# A nanobody against an N-terminal domain-containing protein

The starting nanobody lays its CDR3 loop along a short strand of the target, an N-terminal domain-containing protein, while CDR1 and CDR2 rest against helices.

Target sequence, possibly a single domain: METQTTEHKELTKREELRELSKIAKMFQNTSCAEMTINEILIEHFYKSEEHKEFKTLHDWNKEGFKVNKGEKAFLIWGKPKKNQKNENPDKQEPEDETEFYPICFLFSNAQVTKK

Starting nanobody: QVQLVESGGGLVQAGGSLRLSCAASGFTVSDNYMGWYRQAPGKQRELVAAITITGDAVYADFVKGRFTISRGNAKNTVYLQMNSLSVEDTAVYYCATILYSEDDDPRIMYWGQGTQVTVSS

Here is the predicted structure of the unmutated complex.
Amino acid sequence: METQTTEHKELTKREELRELSKIAKMFQNTSCAEMTINEILIEHFYKSEEHKEFKTLHDWNKEGFKVNKGEKAFLIWGKPKKNQKNENPDKQEPEDETEFYPICFLFSNAQVTKK
Amino acid sequence: QVQLVESGGGLVQAGGSLRLSCAASGFTVSDNYMGWYRQAPGKQRELVAAITITGDAVYADFVKGRFTISRGNAKNTVYLQMNSLSVEDTAVYYCATILYSEDDDPRIMYWGQGTQVTVSS
Repeated sequence: METQTTEHKELTKREELRELSKIAKMFQNTSCAEMTINEILIEHFYKSEEHKEFKTLHDWNKEGFKVNKGEKAFLIWGKPKKNQKNENPDKQEPEDETEFYPICFLFSNAQVTKK
Repeated sequence: QVQLVESGGGLVQAGGSLRLSCAASGFTVSDNYMGWYRQAPGKQRELVAAITITGDAVYADFVKGRFTISRGNAKNTVYLQMNSLSVEDTAVYYCATILYSEDDDPRIMYWGQGTQVTVSS
């Protein structure tokens, strides 16, 4: 007989992204068939009235902005390294738990300040 | 302290309906995404439905329009209305969320003890 205790588990950034991706996959399988997992994460999980544009730190810097100290990144899947074989160049996320994709860190318009 | 308490399960005949509830404390339901998962004996826990911070809902393919996830802000509670139940829906149902710790990392996944749903033919 199980106890009535709420269970918990600490998640790494990769584990968090994988859990969110499972939910994003459900969106993809039902109402968002034409969207990638990354697009669903941005449009349905991250975008809000405050957070409307999402770019890497590098891309913000190119546009003359810096990311404010202490801001937490939004997570999406990055592209595999170019020296690793990529059988499908349009693929932006892993299809199962055995595939490795790097994590890409995005920051929103609300997390940056003009330099 | 975070708590998630599922209720509303039971024995129901095929074609029947149940409404599951998940009472949450220690965090605000409307500020977080919430999910319903289920686990049948000998199987892995699988995602059934989720509601995002924006209030958008999504369902697993096997739901086929039979279930509806919702939340009641006044009671800090998430619901799963389950209609047209079949034997394949027999499982323990869990609600779950992922919350920040007080610091930047790690994020913590929580789920309750579950509520049994048994569908007889």

All structures and binding effects here are computed rather than measured, and they may be mistaken. Numbering runs sequentially along each chain, not by an antibody scheme.

Binder residues Arg107, Met109 and Trp111 form backbone hydrogen bonds with the target's Leu11, Lys9 and Glu7, respectively. The binder's Tyr33, Leu47, Ala50 and Val58 cover a hydrophobic patch that includes target Ile23, Met26 and Phe27. Each step mutates the incumbent, the best binder design so far, and is compared with it.

## The helical patch and the CDR3 edge

Step 1 combines Tyr33→Phe, Val58→Lys and Tyr110→Lys, and is strongly disfavored by the calculation. The original residues touch target Leu20 and Ile23, Met26 and Phe27, and Thr6 and His8, respectively. The variant has no reliable pose from which to read new contacts. Burying lysine's charge in the hydrophobic patch is a plausible cost, though no mutation is isolated.

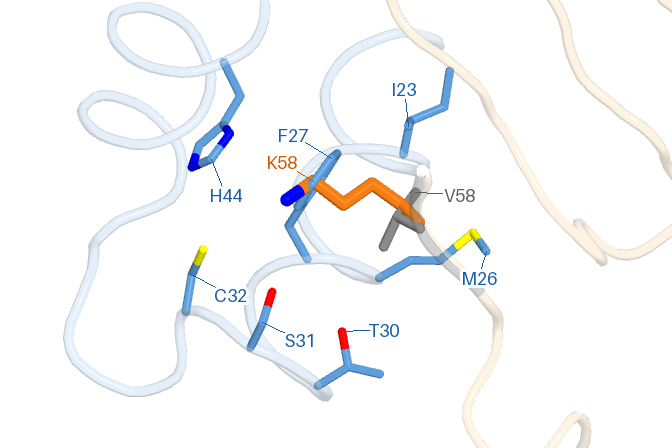
Val58→Lys overlaid on the incumbent's pose, with the old side chain gray, the new one orange and target residues, including Met26 and Phe27, blue. These views use one predicted model apiece and draw its polar contacts as dashes; only those that persist from model to model count as bonds in the text.

Step 2, with Thr54→Leu, Tyr100→Asp and Arg107→Asn, is predicted to be very harmful. In the incumbent, Thr54 only grazes the target, Tyr100 lies against target Lys72, and Arg107 forms a salt bridge with target Glu16. Losing the ring and the charge together may matter, but the variant's placement is uncertain.

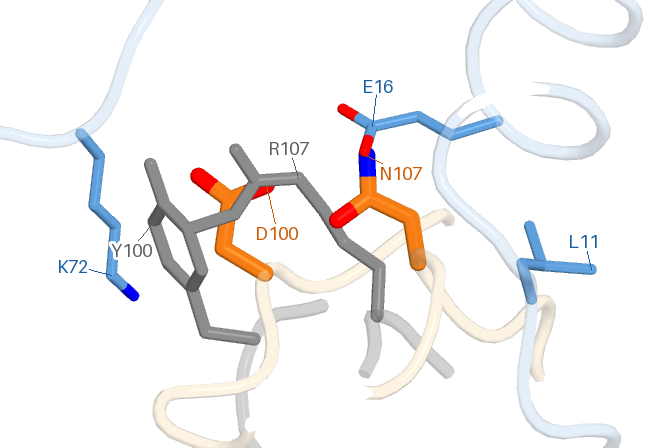
Arg107→Asn and Tyr100→Asp overlaid on the incumbent's pose, near target Leu11, Glu16 and Lys72.

Tyr100→Trp, Arg107→Leu and Ile108→Phe make up step 3, which the calculation disfavors. Binder Ile108 normally rests on the target strand at His8 and Glu10. Greasier side chains may suit this largely polar surface poorly, although no dependable pose supports that reading.

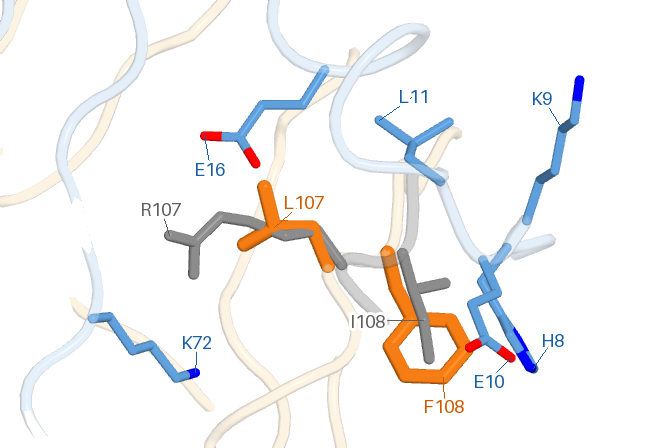
Arg107→Leu and Ile108→Phe beside target His8, Glu10, Leu11 and Glu16.

Step 4 introduces Thr54→Gln, Val58→Met and Arg107→Gln, a set predicted to be harmful. It lengthens two CDR2 side chains near the helices and removes the charge facing target Glu16. The model cannot place the variant confidently, so the cause stays open.

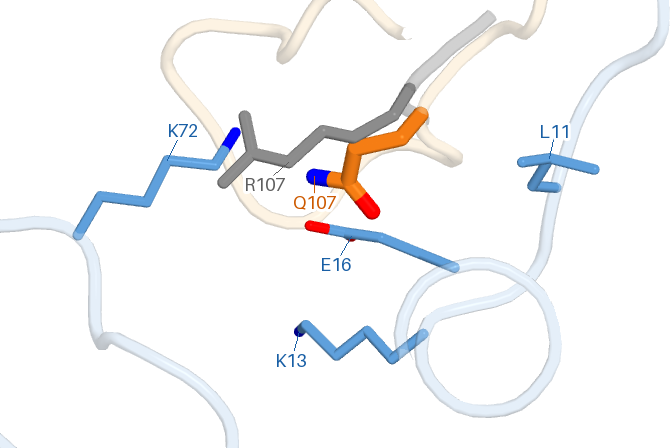
Arg107→Gln with target Leu11, Lys13 and Glu16.

In step 5, Pro106→Leu, Arg107→Asn and Ile108→Gln are together disfavored. Binder Pro106 sits against target Glu10, and proline also restricts the backbone. Replacing it and the next two residues might loosen CDR3, but the new contacts are unknown.

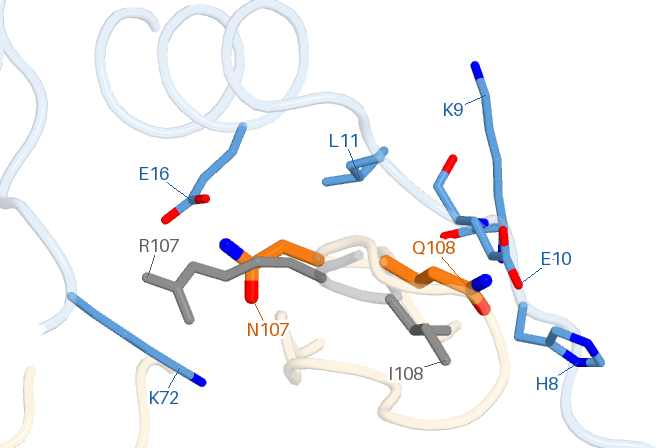
Arg107→Asn and Ile108→Gln overlaid on the incumbent's pose, by target His8, Glu10 and Glu16.

## Around target Leu11, Glu16 and Glu19

Step 6 makes Val58→Phe, Ile108→Trp and Met109→Ser, and is predicted to be harmful. Binder Met109 lies across target Leu11 and Glu19. Serine could leave a gap there, or the new rings could crowd their surroundings; the pose is too uncertain to say.

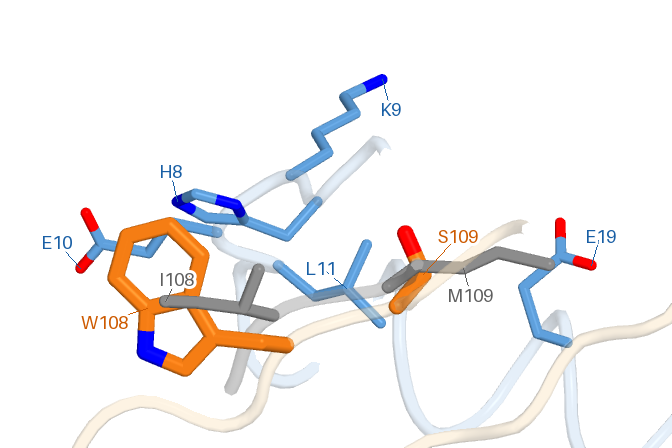
Met109→Ser and Ile108→Trp with target His8, Glu10, Leu11 and Glu19.

Arg107→Lys, alone in step 7, is predicted to be harmless, with no clear gain. Lysine keeps both the backbone hydrogen bond to target Leu11 and the salt bridge to Glu16, so either positive side chain appears to serve. The incumbent keeps arginine.

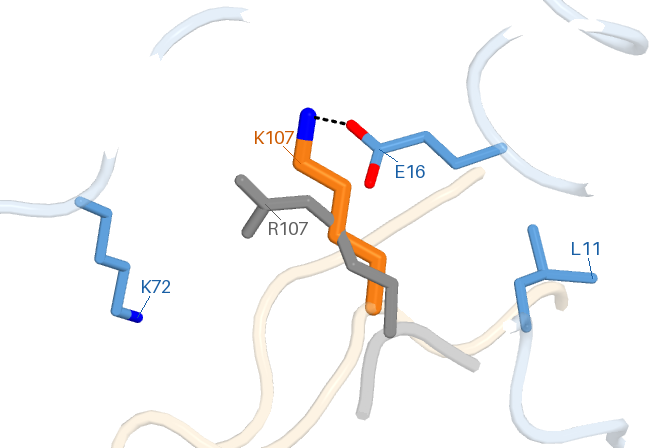
Arg107→Lys near target Leu11, Glu16 and Lys72.

Step 8 tests Met109→Asp, and the calculation disfavors it. No trustworthy pose emerges, but aspartate probably gives up methionine's packing against target Leu11 while bringing a negative charge toward target Glu19.

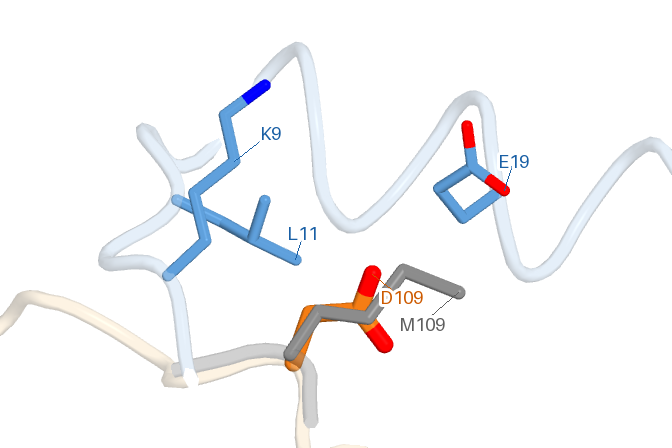
Met109→Asp beside target Lys9, Leu11 and Glu19.

Step 9 joins Ile98→Arg, Ile108→Tyr and Tyr110→Lys, and is predicted to be very harmful. Binder Ile98 also contacts target Leu11 and Glu19, while the other two positions touch target His8. Without a settled pose, the damage cannot be apportioned.

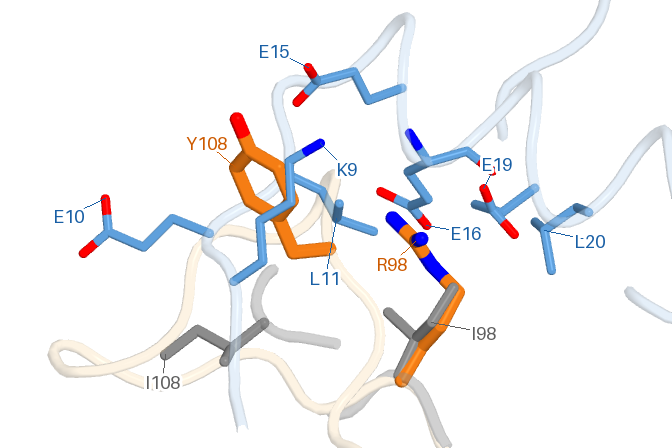
Ile108→Tyr and Ile98→Arg overlaid on the incumbent's pose, near target Glu10, Leu11, Glu16 and Glu19.

Step 10 isolates Ile98→Arg, which is disfavored, though less severely than the preceding trio. Nearby target glutamates might seem to invite arginine, yet the variant finds no reliable placement. Isoleucine's compact hydrophobic fit against target Leu11 may matter more than charge.

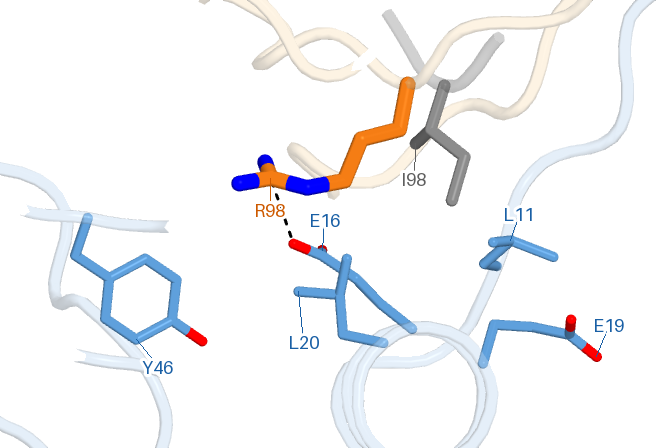
Ile98→Arg among target Leu11, Glu16, Glu19 and Leu20.

## Target Met26, Phe27 and the strand

Step 11, Val58→Ala, is favored by the calculation and becomes the incumbent. Alanine still touches target Met26 and Phe27. Elsewhere, binder Thr52 gains contact with target His44, and binder Tyr59 gains a backbone hydrogen bond to target Thr30. The smaller side chain may let CDR2 settle closer.

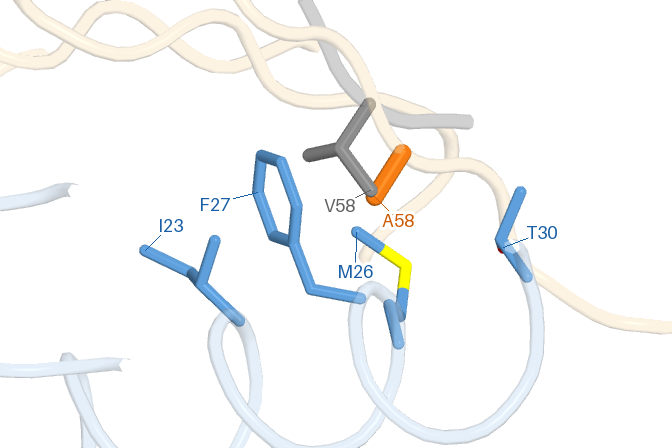
Val58→Ala facing target Met26, Phe27 and Thr30.

Ile108→Asn, in step 12, is predicted to be neutral and is not carried forward. Asparagine retains contact with target His8 and Glu10 and adds a hydrogen bond to the Glu10 backbone, while binder Tyr59 loses its bond to target Thr30. These changes may cancel.

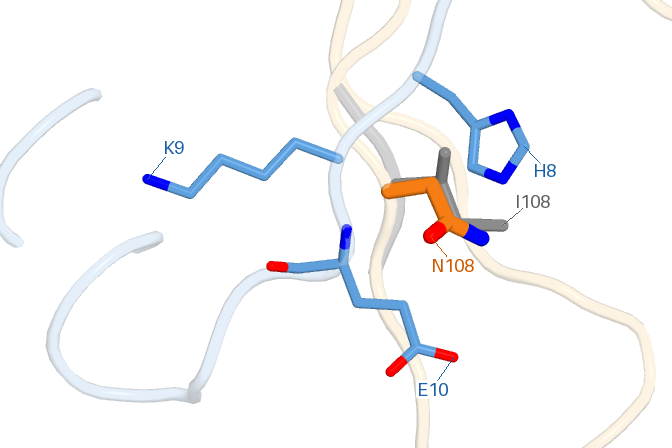
Ile108→Asn along target His8, Lys9 and Glu10.

Step 13 brings Ala58→Val, Pro106→Lys and Met109→Arg, and is predicted to be helpful. Lys106 adds a salt bridge to target Glu10. Arg109 forms another with target Glu19 while keeping the backbone bond to Lys9 and the contact with Leu11. Valine returns to the hydrophobic patch.

The binder loses hydrogen bonds from Tyr37 to target Glu19 and from Tyr59 to target Thr30, along with Leu47's contact with target Ile23. The new charge pairs plausibly outweigh these losses, which fits aspartate's poor showing at 109, but neither is tested alone. All three mutations enter the incumbent.

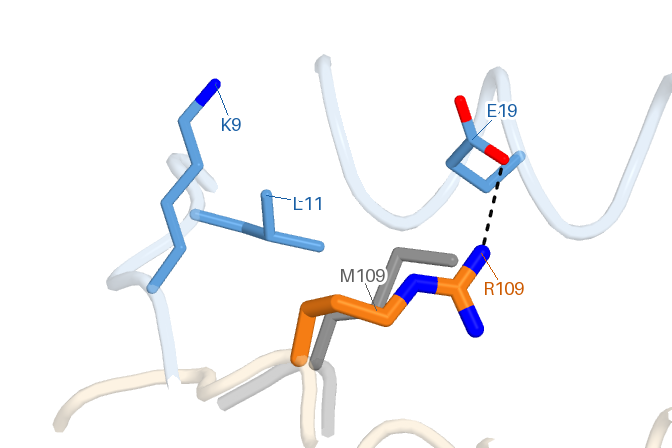
Met109→Arg with target Lys9, Leu11 and Glu19.

## CDR2 near target His44, and the CDR3 contacts

Step 14 applies Thr52→Ile, Val58→Phe and Arg109→Tyr, which the calculation strongly disfavors. The incumbent's Thr52 touches target Phe27 and Phe45 and hydrogen-bonds to the His44 backbone. Isoleucine lacks its hydroxyl, and tyrosine cannot form a salt bridge with target Glu19. Either loss, or phenylalanine's bulk, could contribute, but the new geometry is unresolved.

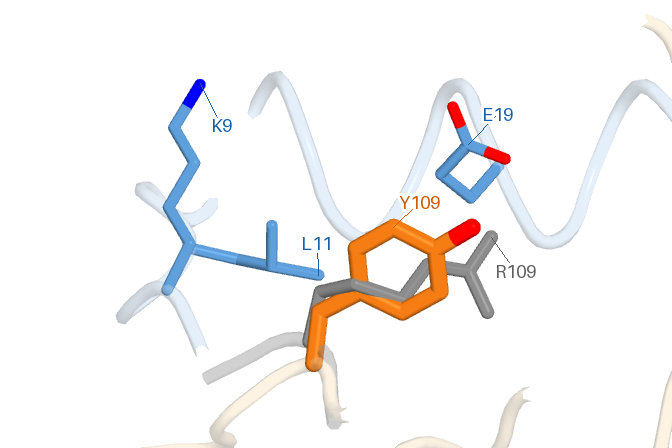
Arg109→Tyr near target Lys9, Leu11 and Glu19.

Ala50→Glu, Thr54→Gln and Arg107→Leu, in step 15, are predicted to be very harmful. Binder Ala50 sits against target Ile23, and Thr54 now hydrogen-bonds to target His44. Forcing glutamate onto the hydrophobic patch is a likely liability, although the variant cannot be confidently positioned and the other mutations may share the blame.

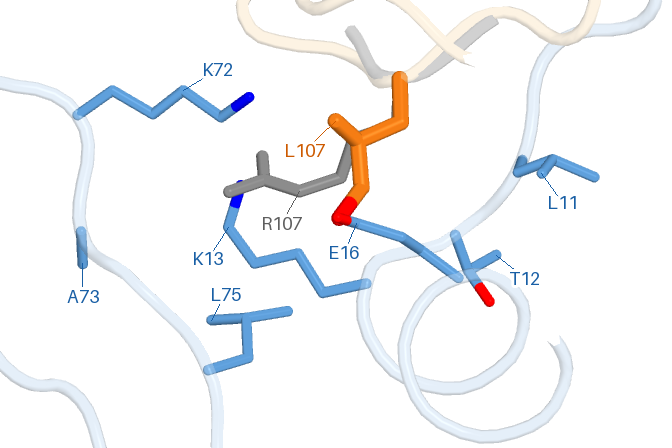
Arg107→Leu beside target Leu11, Lys13 and Glu16.

Step 16 combines Thr54→Gly, Ala57→Thr and Ile98→Asn, and is heavily disfavored. Glycine gives up the hydrogen bond and packing with target His44, while position 57 only brushes target Phe27 either way. Asn98 trades packing against target Leu11, Glu16 and Glu19 for a hydrogen bond to Glu19. Binder Tyr33 also leaves target Leu20 and Phe45. Some contacts return elsewhere, including binder Tyr37's bond to target Glu19, but they apparently fail to compensate.

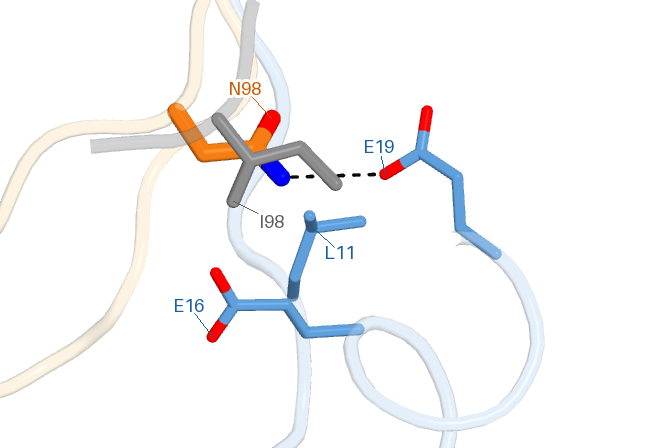
Ile98→Asn with target Leu11, Glu16 and Glu19.

Step 17 introduces Thr54→Ser, Arg107→Ser and Ile108→Tyr; the calculation favors the set, and it is carried forward. Ser54 keeps threonine's contacts with target His44 and adds a bond between their backbones. Ser107 preserves the backbone bond to target Leu11, replaces the Glu16 salt bridge with a hydrogen bond, and removes a positive charge close to target Lys13. Tyr108 spreads over target His8, Lys9 and Glu10, where the incumbent's isoleucine reaches only His8. Any of these could contribute, and a positive charge at 107 appears dispensable in this setting.

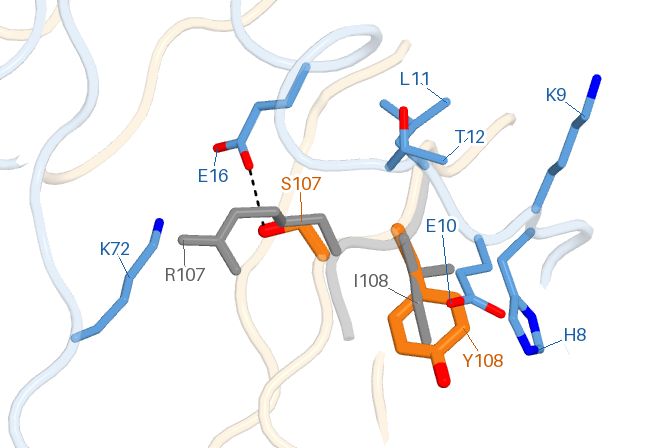
Arg107→Ser and Ile108→Tyr along target His8, Lys9, Glu10, Leu11 and Glu16.

## The whole interface

The design from step 17 is the best overall, and the calculation strongly favors it over the start. It carries Thr54→Ser, Pro106→Lys, Arg107→Ser, Ile108→Tyr and Met109→Arg.

Its sequence: QVQLVESGGGLVQAGGSLRLSCAASGFTVSDNYMGWYRQAPGKQRELVAAITISGDAVYADFVKGRFTISRGNAKNTVYLQMNSLSVEDTAVYYCATILYSEDDDKSYRYWGQGTQVTVSS

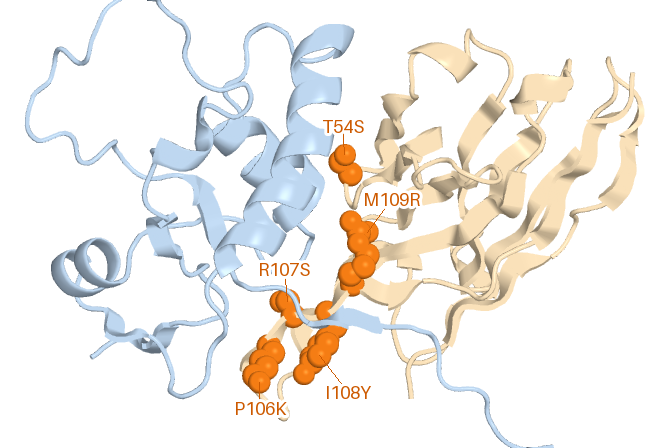
The final complex, with the target pale blue, the binder pale orange and side chains that differ from the start as orange spheres.

The predictions favor a binder that pairs its backbone with the target through positions 107, 109 and 111, and that meets target Glu10 and Glu19 with positive side chains at 106 and 109. Position 107 suits a polar group that reaches target Glu16. Position 108 tolerates several kinds of residue, with tyrosine lying broadly along the strand, while 98 does best with hydrophobic isoleucine against target Leu11.

On the helices, the favored designs keep Tyr33, small nonpolar residues at 50 and 58, and small hydroxyl-bearing residues at 52 and 54 beside target His44. The predictions argue directly against aspartate at 109 and arginine at 98. Charged or bulky residues at 50 and 58, and lysine in place of Tyr110, also look best avoided, though that evidence comes only from combined mutations.